# Side-chain substitutions in a minibinder against profilin

An exposed tryptophan near the N terminus of profilin, an actin-binding protein, marks one end of the site considered here. From there the site runs along the target's N- and C-terminal helices, mixing aromatic, aliphatic and charged side chains.

Target sequence: MSWDSYLDNLVAQADGHADRAAIIGLDGGASWTTAGHPNGIALQDGEGAKIAECFKRKDFSKFQASGVFLEGEKYQFLREEDGKLVMAKKKDKGSMTLQSSKTAIVIGHCPEGGQQGSLNKAVAVIAEYLESVNM

Starting minibinder, 82 residues: QPPPPDLTAEQLLDMAATAYRPEGFSPERIEAGVRAFGDPEGERAAEVVRRQGLPEIAADLAAIGDDPEARADYLRDRLRRV

The two are predicted to dock like this:
Amino acid sequence: MSWDSYLDNLVAQADGHADRAAIIGLDGGASWTTAGHPNGIALQDGEGAKIAECFKRKDFSKFQASGVFLEGEKYQFLREEDGKLVMAKKKDKGSMTLQSSKTAIVIGHCPEGGQQGSLNKAVAVIAEYLESVNM
Amino acid sequence: QPPPPDLTAEQLLDMAATAYRPEGFSPERIEAGVRAFGDPEGERAAEVVRRQGLPEIAADLAAIGDDPEARADYLRDRLRRV
């Protein structure tokens, strides 16, 4: 089993409401998944680290002030929940959901016109499983 | 980076049923996602989806609610039938 298999599972479980995903480490934001994988988010240098720092500190004020950057695009911060979940959107690019476990951040991207609620469920299923096995 | 944890057929089926939405449902896509892990566990879970239907399993789990042991017992019973 590979981390990239988790991406394929996430995209399939979202049933058309996720087109890409990534899993990054909470400590430092290094990608555990392959950026070149067909369903992979290609994080630019520094994006993962900035995301991970916010989640590690449970301080999302930089997202509120400056947005959430993914693949060089600025997404508008929508909200945070319990220090573990972040939702963001960008007109004509879609939306994204990020959810942490103890050691990882699961990231999903919903295409324009898709339902972020379905993306949220697929992201949560994976992040909560990792949490349940102390990851 | 740590190694990815393995998933049991029970866990794969719980994940698929928990993520299930009736709008835009595609059984083939869900079955493929369950099989993505490419081992006997993925095949067992996918067979339950194919034979018994994910909508009915999701409805049964919703009726059981947030009781992890009852959900696990239910899913083990479904897996025994394949």
């Amino acid at each position: 089993m590979s981390w990239d298999s988790y991406l394929d599972n996430l995209v399939a479980q979202a049933d058309g409401h996720a087109d890409r995903a990534a899993i990054i480490g909470l400590d430092g934001g290094a990608s555990w998944t392959t950026a070149g994988h067909p369903n992979g988010i290609a994080l630019q240098d520094g994006e993962g680290a900035k995301i991970a720092e916010c989640f590690k500190r449970k301080d999302f004020s930089k997202f509120q002030a400056s947005g959430v950057f993914l693949e060089g695009e600025k997404y508008q911060f929508l909200r945070e929940e319990d220090g573990k979940l972040v939702m963001a959107k960008k007109k004509d690019k879609g939306s994204m959901t990020l959810q942490s476990s103890k050691t990882a951040i699961v990231i999903g991207h919903c295409p324009e016109g898709g339902q972020q609620g379905s993306l949220n469920k697929a992201v949560a299923v994976i992040a909560e499983y990792l949490e349940s096995v102390n990851m | 980076q740590p190694p990815p944890p393995d998933l049991t057929a029970e866990q794969l089926l719980d994940m698929a049923a928990t993520a299930y939405r009736p709008e835009g449902f595609s059984p083939e896509r869900i079955e493929a996602g369950v099989r993505a892990f490419g081992d006997p566990e993925g095949e067992r879970a996918a067979e339950v989806v194919r034979r018994q239907g994910l909508p009915e399993i999701a409805a049964d789990l919703a009726a059981i609610g947030d009781d992890p042991e009852a959900r696990a017992d239910y899913l083990r019973d479904r897996l025994r039938r394949v």

All structures and binding effects are model predictions, and experiments might show otherwise.

The binder lays a proline-rich N-terminal loop across target W3, Y6, W32 and Y129. Its helix 1 meets target K121 and V125, while helix 2 follows the target's N-terminal helix. Each candidate carries substitutions in the binder and is compared with the parent sequence, meaning the best design up to that point.

## 1. R29->T + F37->W

In our computational screen, R29->T + F37->W is predicted to weaken binding. In the parent's helix 2, R29 forms a salt bridge with target D15, and F37 rests against target M1, S5, Y6 and N9. The candidate cannot be placed reliably. Threonine lacks the charge for that bridge and tryptophan may be too bulky, but the two effects are not separated.

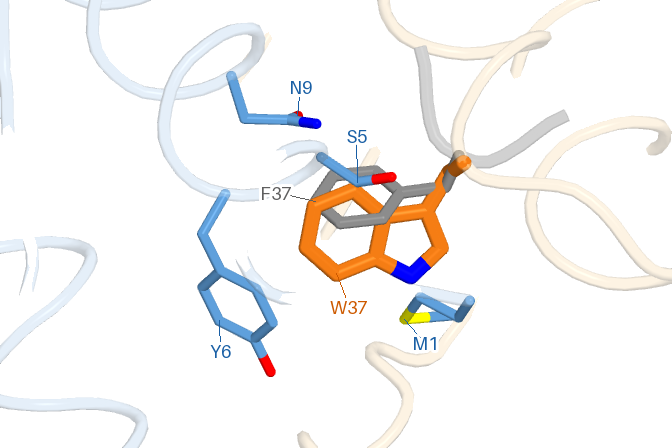
F37->W is shown near target M1, S5, Y6 and N9, with the old side chain gray, the new one orange and target residues blue. These views use one predicted model apiece and draw its polar contacts as dashes; the text goes by what most predictions agree on, which may be fewer bonds.

## 2. I30->V + A36->I

For the I30->V + A36->I candidate, predicted binding is on par with that of the parent sequence. On helix 2, I36 settles against target S5 and D8, which alanine only grazes, while V30 remains marginal near target Q13. The added contact brings no evident net benefit, and neither substitution is kept.

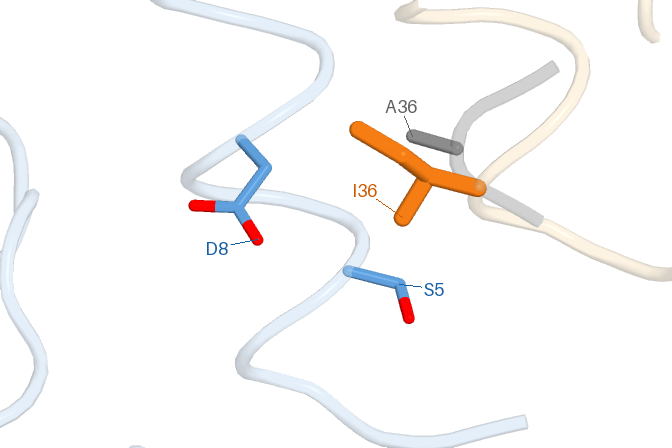
A36->I is shown beside target S5 and D8.

## 3. E23->Y

In silico, the E23->Y candidate's affinity improves greatly over the parent sequence. The helix 1 glutamate only brushes target D15, a like charge. Tyrosine instead lies across target K121, A124 and V125 and hydrogen-bonds to target E128; binder R29 also gains contact with target Q13. A ring covering nonpolar helix surface, tipped by a hydroxyl that reaches a carboxylate, plausibly explains the gain. Y23 is carried forward.

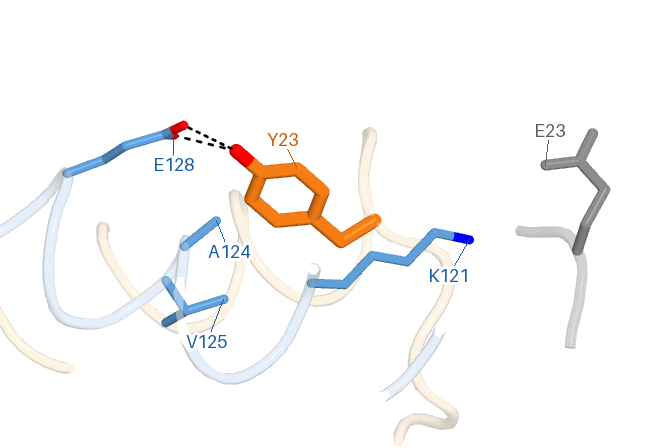
E23->Y is shown with target K121, A124, V125 and E128, the old binder overlaid on the new pose.

## 4. P3->V + Y23->F

The predicted outcome for P3->V + Y23->F, compared with the parent sequence, is a large loss of binding. Binder P3 has only glancing contact with target W3 and M135 but may stiffen its loop. Phenylalanine at binder position 23 lacks the hydroxyl that bonds to target E128. No dependable bound structure emerges, and either substitution could be responsible.

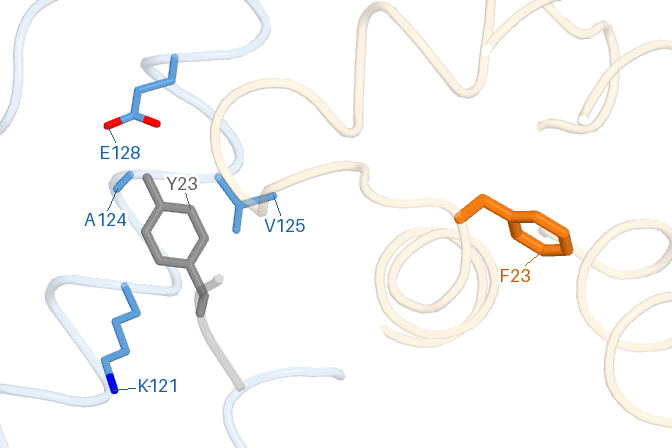
Y23->F is overlaid on the earlier design's pose, with target K121, A124, V125 and E128.

## 5. D6->W + V34->S

With D6->W + V34->S, modelled binding gets worse. In the binder's loop, W6 leans on target M1, which aspartate scarcely reaches, and binder A19 gains contact with target V125. On helix 2, S34 skims target N9 just as valine does. These contacts do not explain the decline.

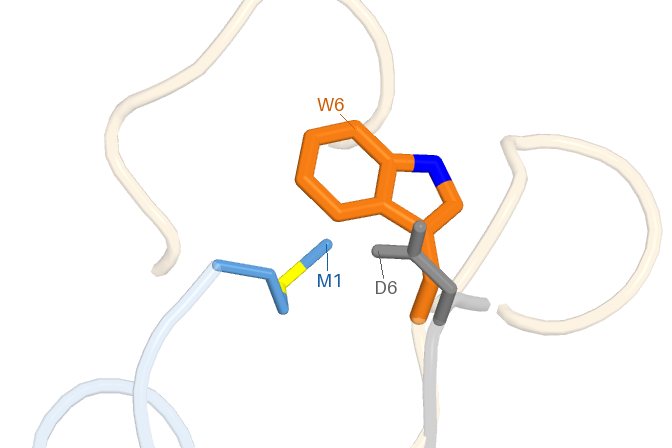
D6->W is shown next to target M1.

## 6. F25->V + F37->I

The computed effect of F25->V + F37->I, judged against the parent sequence, is a large reduction in binding. In the loop between the binder's first two helices, V25 retains target Q13 but loses K121 and A122. Binder I37 retains target M1 and N9 but loses S5 and Y6. The smaller, branched side chains apparently cannot span what the rings cover, though their separate costs are unknown.

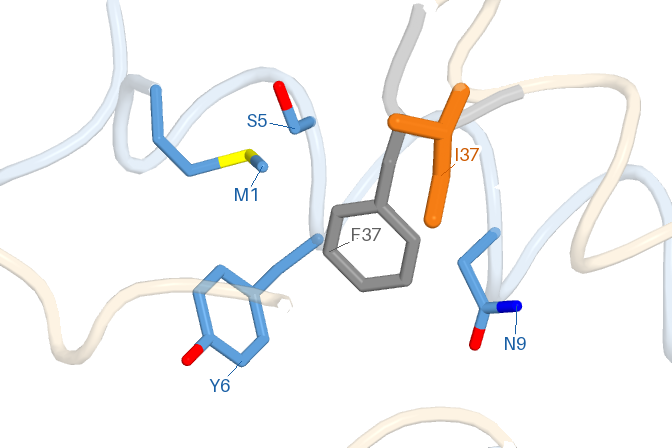
F37->I is shown among target M1, S5, Y6 and N9.

## 7. P4->L + L12->E

Our screen predicts that P4->L + L12->E sharply weakens binding. In the parent, loop residue P4 sits against target S2 and W3, while L12 of helix 1 hardly reaches target M1. The candidate's placement is uncertain. Leucine may loosen the proline-rich loop, or glutamate may disturb the binder's own packing.

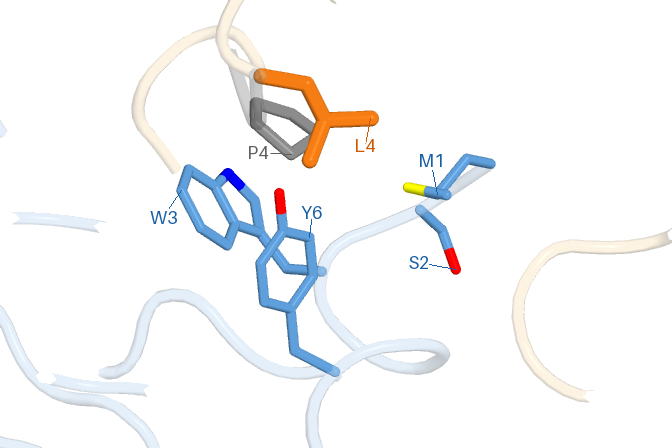
P4->L is shown with target M1, S2, W3 and Y6.

## 8. Q11->F

The Q11->F candidate is assessed here, and its predicted binding is far weaker than the parent's. Both side chains at this helix 1 position merely graze target Y129. Binder P5, however, loses its backbone hydrogen bond to target Y6, and binder R29 loses contact with target Q13. The ring may shift the neighboring loop while adding no useful packing.

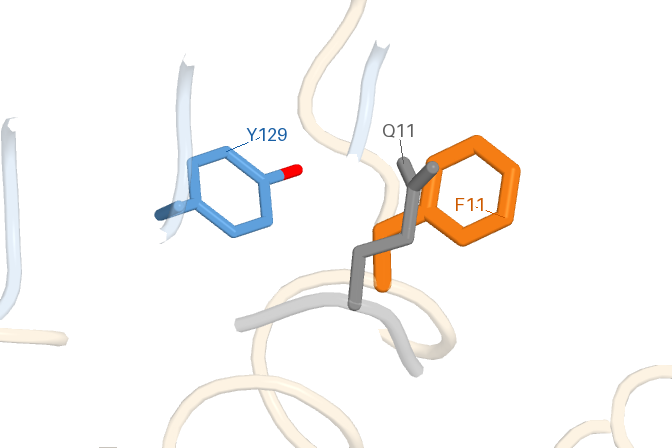
Q11->F is shown beside target Y129.

## 9. A36->M

In silico, affinity with A36->M declines steeply relative to the parent sequence. Methionine on helix 2 contacts target D8, as alanine does in this parent, but the backbone hydrogen bond from binder P5 to target Y6 disappears. Since isoleucine is tolerated here in candidate 2, bulk alone is an unconvincing cause, and the local contacts offer no other.

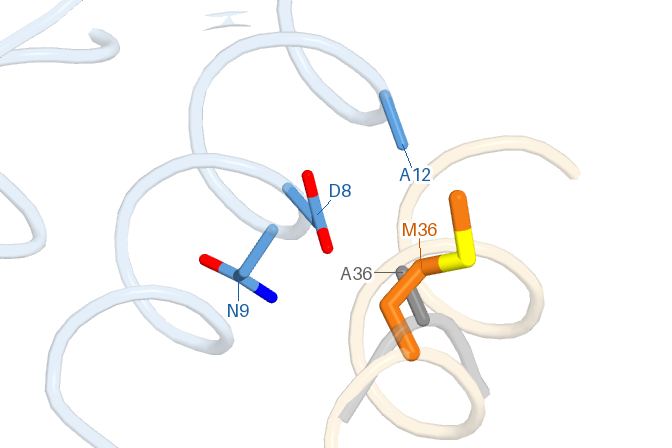
A36->M is shown near target D8, N9 and A12.

## 10. Q11->E

The predicted binding outcome for Q11->E, relative to the parent sequence, is a gain. Glutamate gives up glutamine's faint contact with target Y129 and finds no lasting partner on profilin, while binder R29 loses contact with target Q13. The contacts do not account for the improvement, which might arise within the binder. E11 is carried forward.

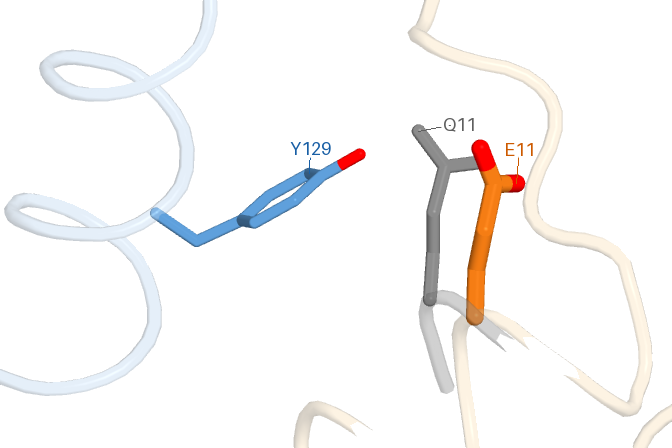
Q11->E is shown with target Y129.

## 11. P2->I + G33->S

When it comes to P2->I + G33->S, modelled binding gets much worse. In the parent's loop, P2 nestles against target W32 and M135, and its backbone hydrogen-bonds to target W3. On helix 2, the G33 backbone bonds to target N9. The candidate yields no trustworthy complex, and this pair alone cannot show which substitution is at fault.

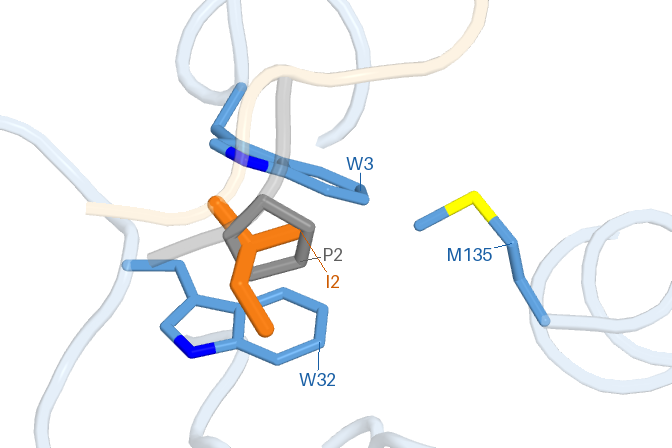
P2->I is shown among target W3, W32 and M135.

## 12. G33->S

The expected effect of G33->S alone is a large reduction in binding against the parent sequence. Again no reliable bound arrangement is found, so serine suffices for a loss like the preceding one, leaving the cost of P2->I unknown. Glycine probably lets helix 2 approach target N9 closely, in a space ill suited to a hydroxyl-bearing side chain.

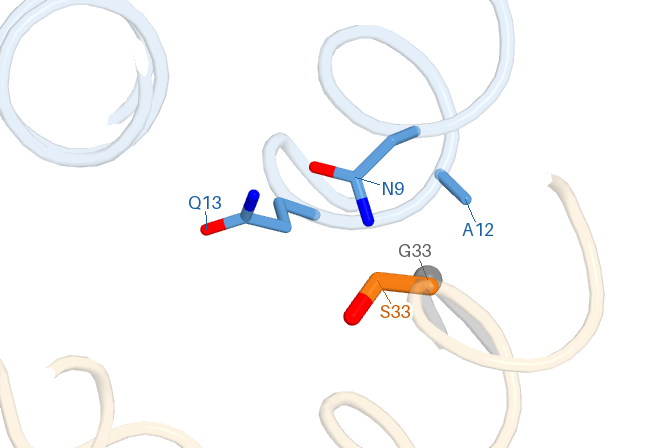
G33->S is shown near target N9, A12 and Q13.

## 13. Q1->I + L7->F

In our computational screen, Q1->I + L7->F is predicted to weaken binding greatly. In the N-terminal loop, I1 still touches target W32 but loses the hydrogen bond to its backbone and the contact with target W3. Binder F7 keeps leucine's partners, target M1, Y6 and Y129. Binder P5 parts from target Y129, and binder Y20 from target N9 and Q13. The larger ring may displace its neighbors, although its effect is not isolated.

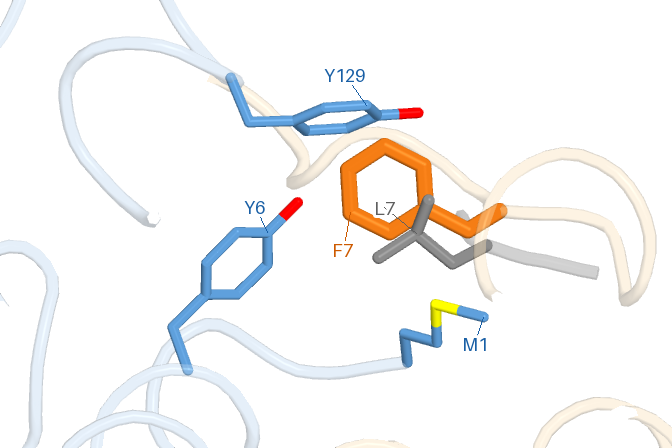
L7->F is shown with target M1, Y6 and Y129.

## 14. P22->K + D39->S

For P22->K + D39->S, predicted binding is stronger than that of the parent sequence. Neither original residue engages profilin steadily. K22 on helix 1 now forms a salt bridge with target E128, while loop residue S39 just reaches target M1. Binder M15 and R29 gain contacts, and binder Y20 loses some. The charge pair is an attractive explanation but is not tested alone. Both substitutions are carried forward.

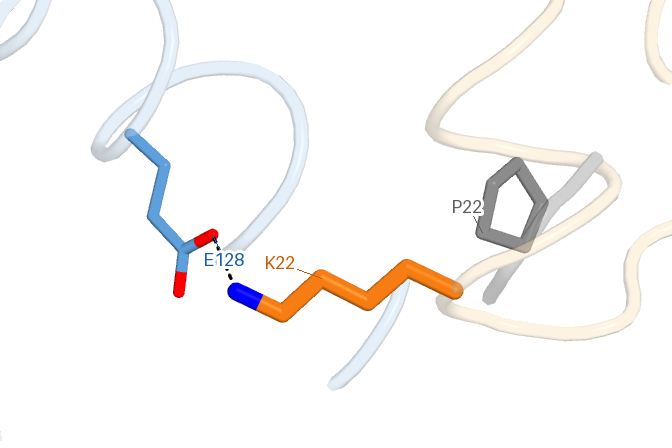
P22->K is shown beside target E128.

## 15. V34->L

In silico, the V34->L candidate's affinity is on par with the parent's. Leucine, like valine, only skims target N9 from helix 2, suggesting that the extra carbon finds little target surface to cover. The parent keeps V34.

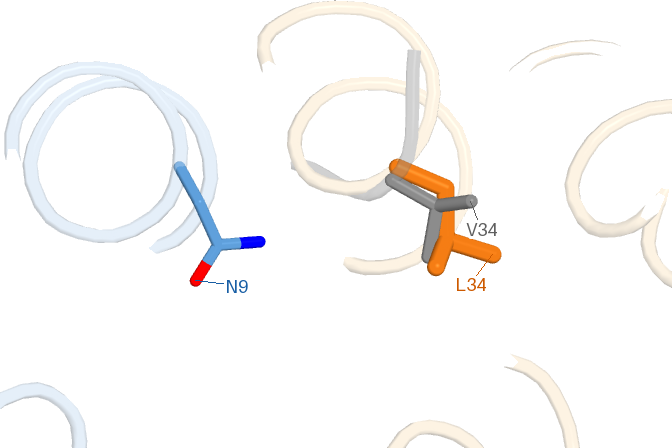
V34->L is shown next to target N9.

## 16. Q1->R

The predicted binding outcome for Q1->R, set against the parent sequence, is a wash. Arginine loses contact with target W3 but still lies on target W32 and hydrogen-bonds to its backbone. A long side chain able to donate that bond seems adequate at the binder's terminus. Q1 stays.

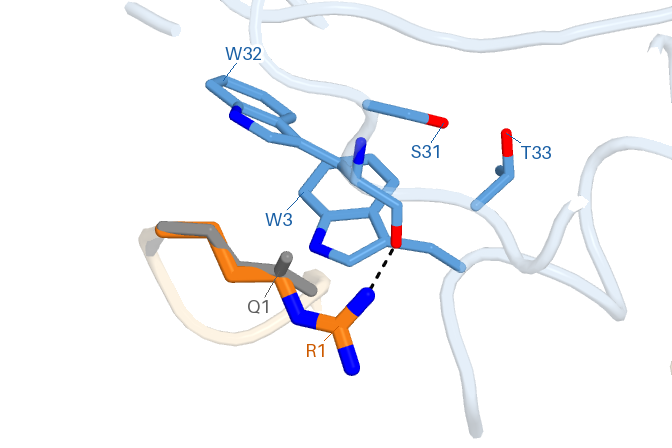
Q1->R is shown with target W3, S31, W32 and T33.

## 17. G33->A + F37->I

With G33->A + F37->I, computed binding gets worse. Binder A33 preserves the backbone bond to target N9 and adds contact with target A12 and Q13, whereas binder I37 retains only target N9. Binder Q1 and P2 also lose their hydrogen bonds to target W32 and W3, respectively. Lost aromatic packing is a plausible cause, but the added methyl could also shift helix 2.

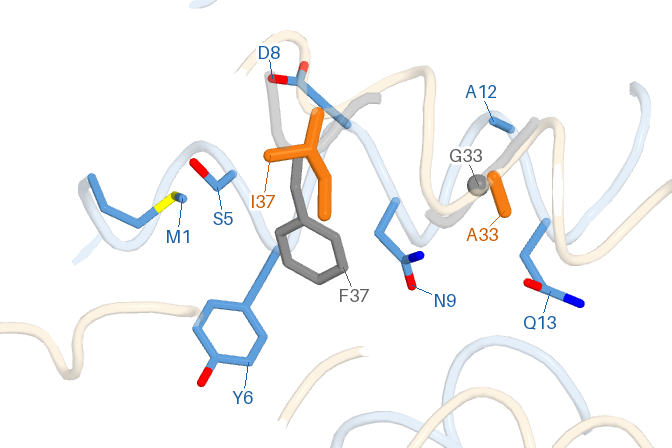
G33->A + F37->I is shown along target M1, S5, Y6, D8, N9, A12 and Q13.

## 18. K22->L + Y23->D

The modelled effect of K22->L + Y23->D, judged against the parent sequence, is a reduction in binding. Both new helix 1 residues make backbone hydrogen bonds to target K121, and leucine also rests against it. These apparently fail to replace the salt bridge and hydrogen bond to target E128 and the ring's coverage of target A124 and V125. Neither substitution can be blamed alone.

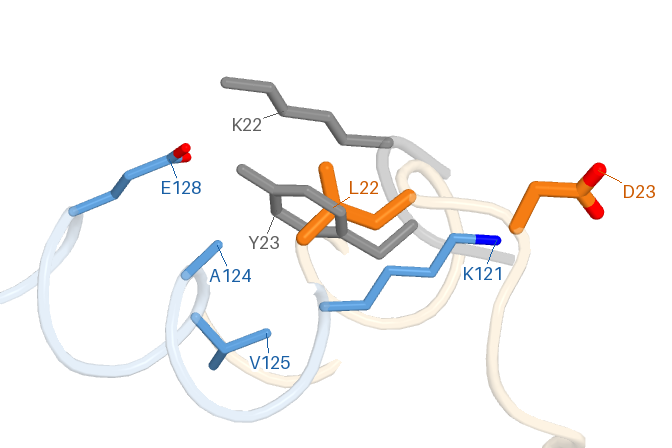
K22->L + Y23->D is shown with target K121, A124, V125 and E128.

## 19. I30->M

Our screen predicts that I30->M leaves binding essentially unchanged. Methionine extends from helix 2 to lie against target Q13, which isoleucine scarcely meets. Extra nonpolar contact with this polar residue seems to be worth little, and I30 is retained.

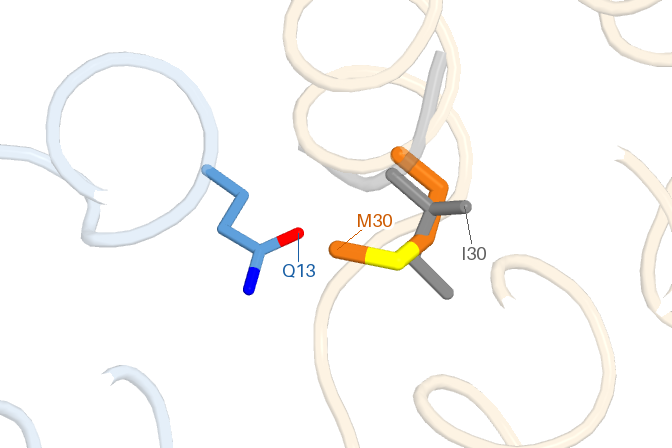
I30->M is shown beside target Q13.

## What profilin wants from a binder

The best design in the series is candidate 14, which carries Q11->E + P22->K + E23->Y + D39->S and is predicted to bind far better than the start, with a confidently modelled interface.

Final sequence: QPPPPDLTAEELLDMAATAYRKYGFSPERIEAGVRAFGSPEGERAAEVVRRQGLPEIAADLAAIGDDPEARADYLRDRLRRV

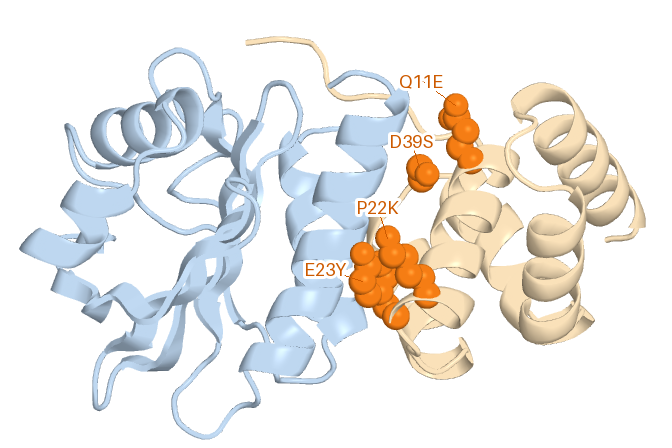
The final complex is shown with profilin pale blue, the binder pale orange and side chains that differ from the start as orange spheres.

At the target's aromatic patch of W3, Y6, W32 and Y129, the predictions favor a proline-rich binder loop with P2, P4, P5 and L7, headed by a long hydrogen-bond donor such as glutamine or arginine. Along the target's C-terminal helix they favor binder Y23, the clearest single gain, whose ring covers target K121, A124 and V125 while its hydroxyl reaches E128. Binder K22 pairs with that same glutamate, although its benefit is seen only together with S39. Binder E11 is also favored, for reasons the contacts leave open.

Against the target's N-terminal helix and adjoining loop, the favored binder keeps phenylalanines at positions 25 and 37, glycine at 33, and R29 opposite target D15. Support for the phenylalanines, the arginine and the loop's prolines and leucine comes from contacts and paired substitutions, so their individual weights are uncertain.

The predictions argue most directly against serine at binder position 33, phenylalanine at 11 and methionine at 36. Modest hydrophobic exchanges at 30 and 34 are tolerated without benefit. Overall, they favor side chains matched to the local shape and polarity of profilin over added bulk at the edge of the interface.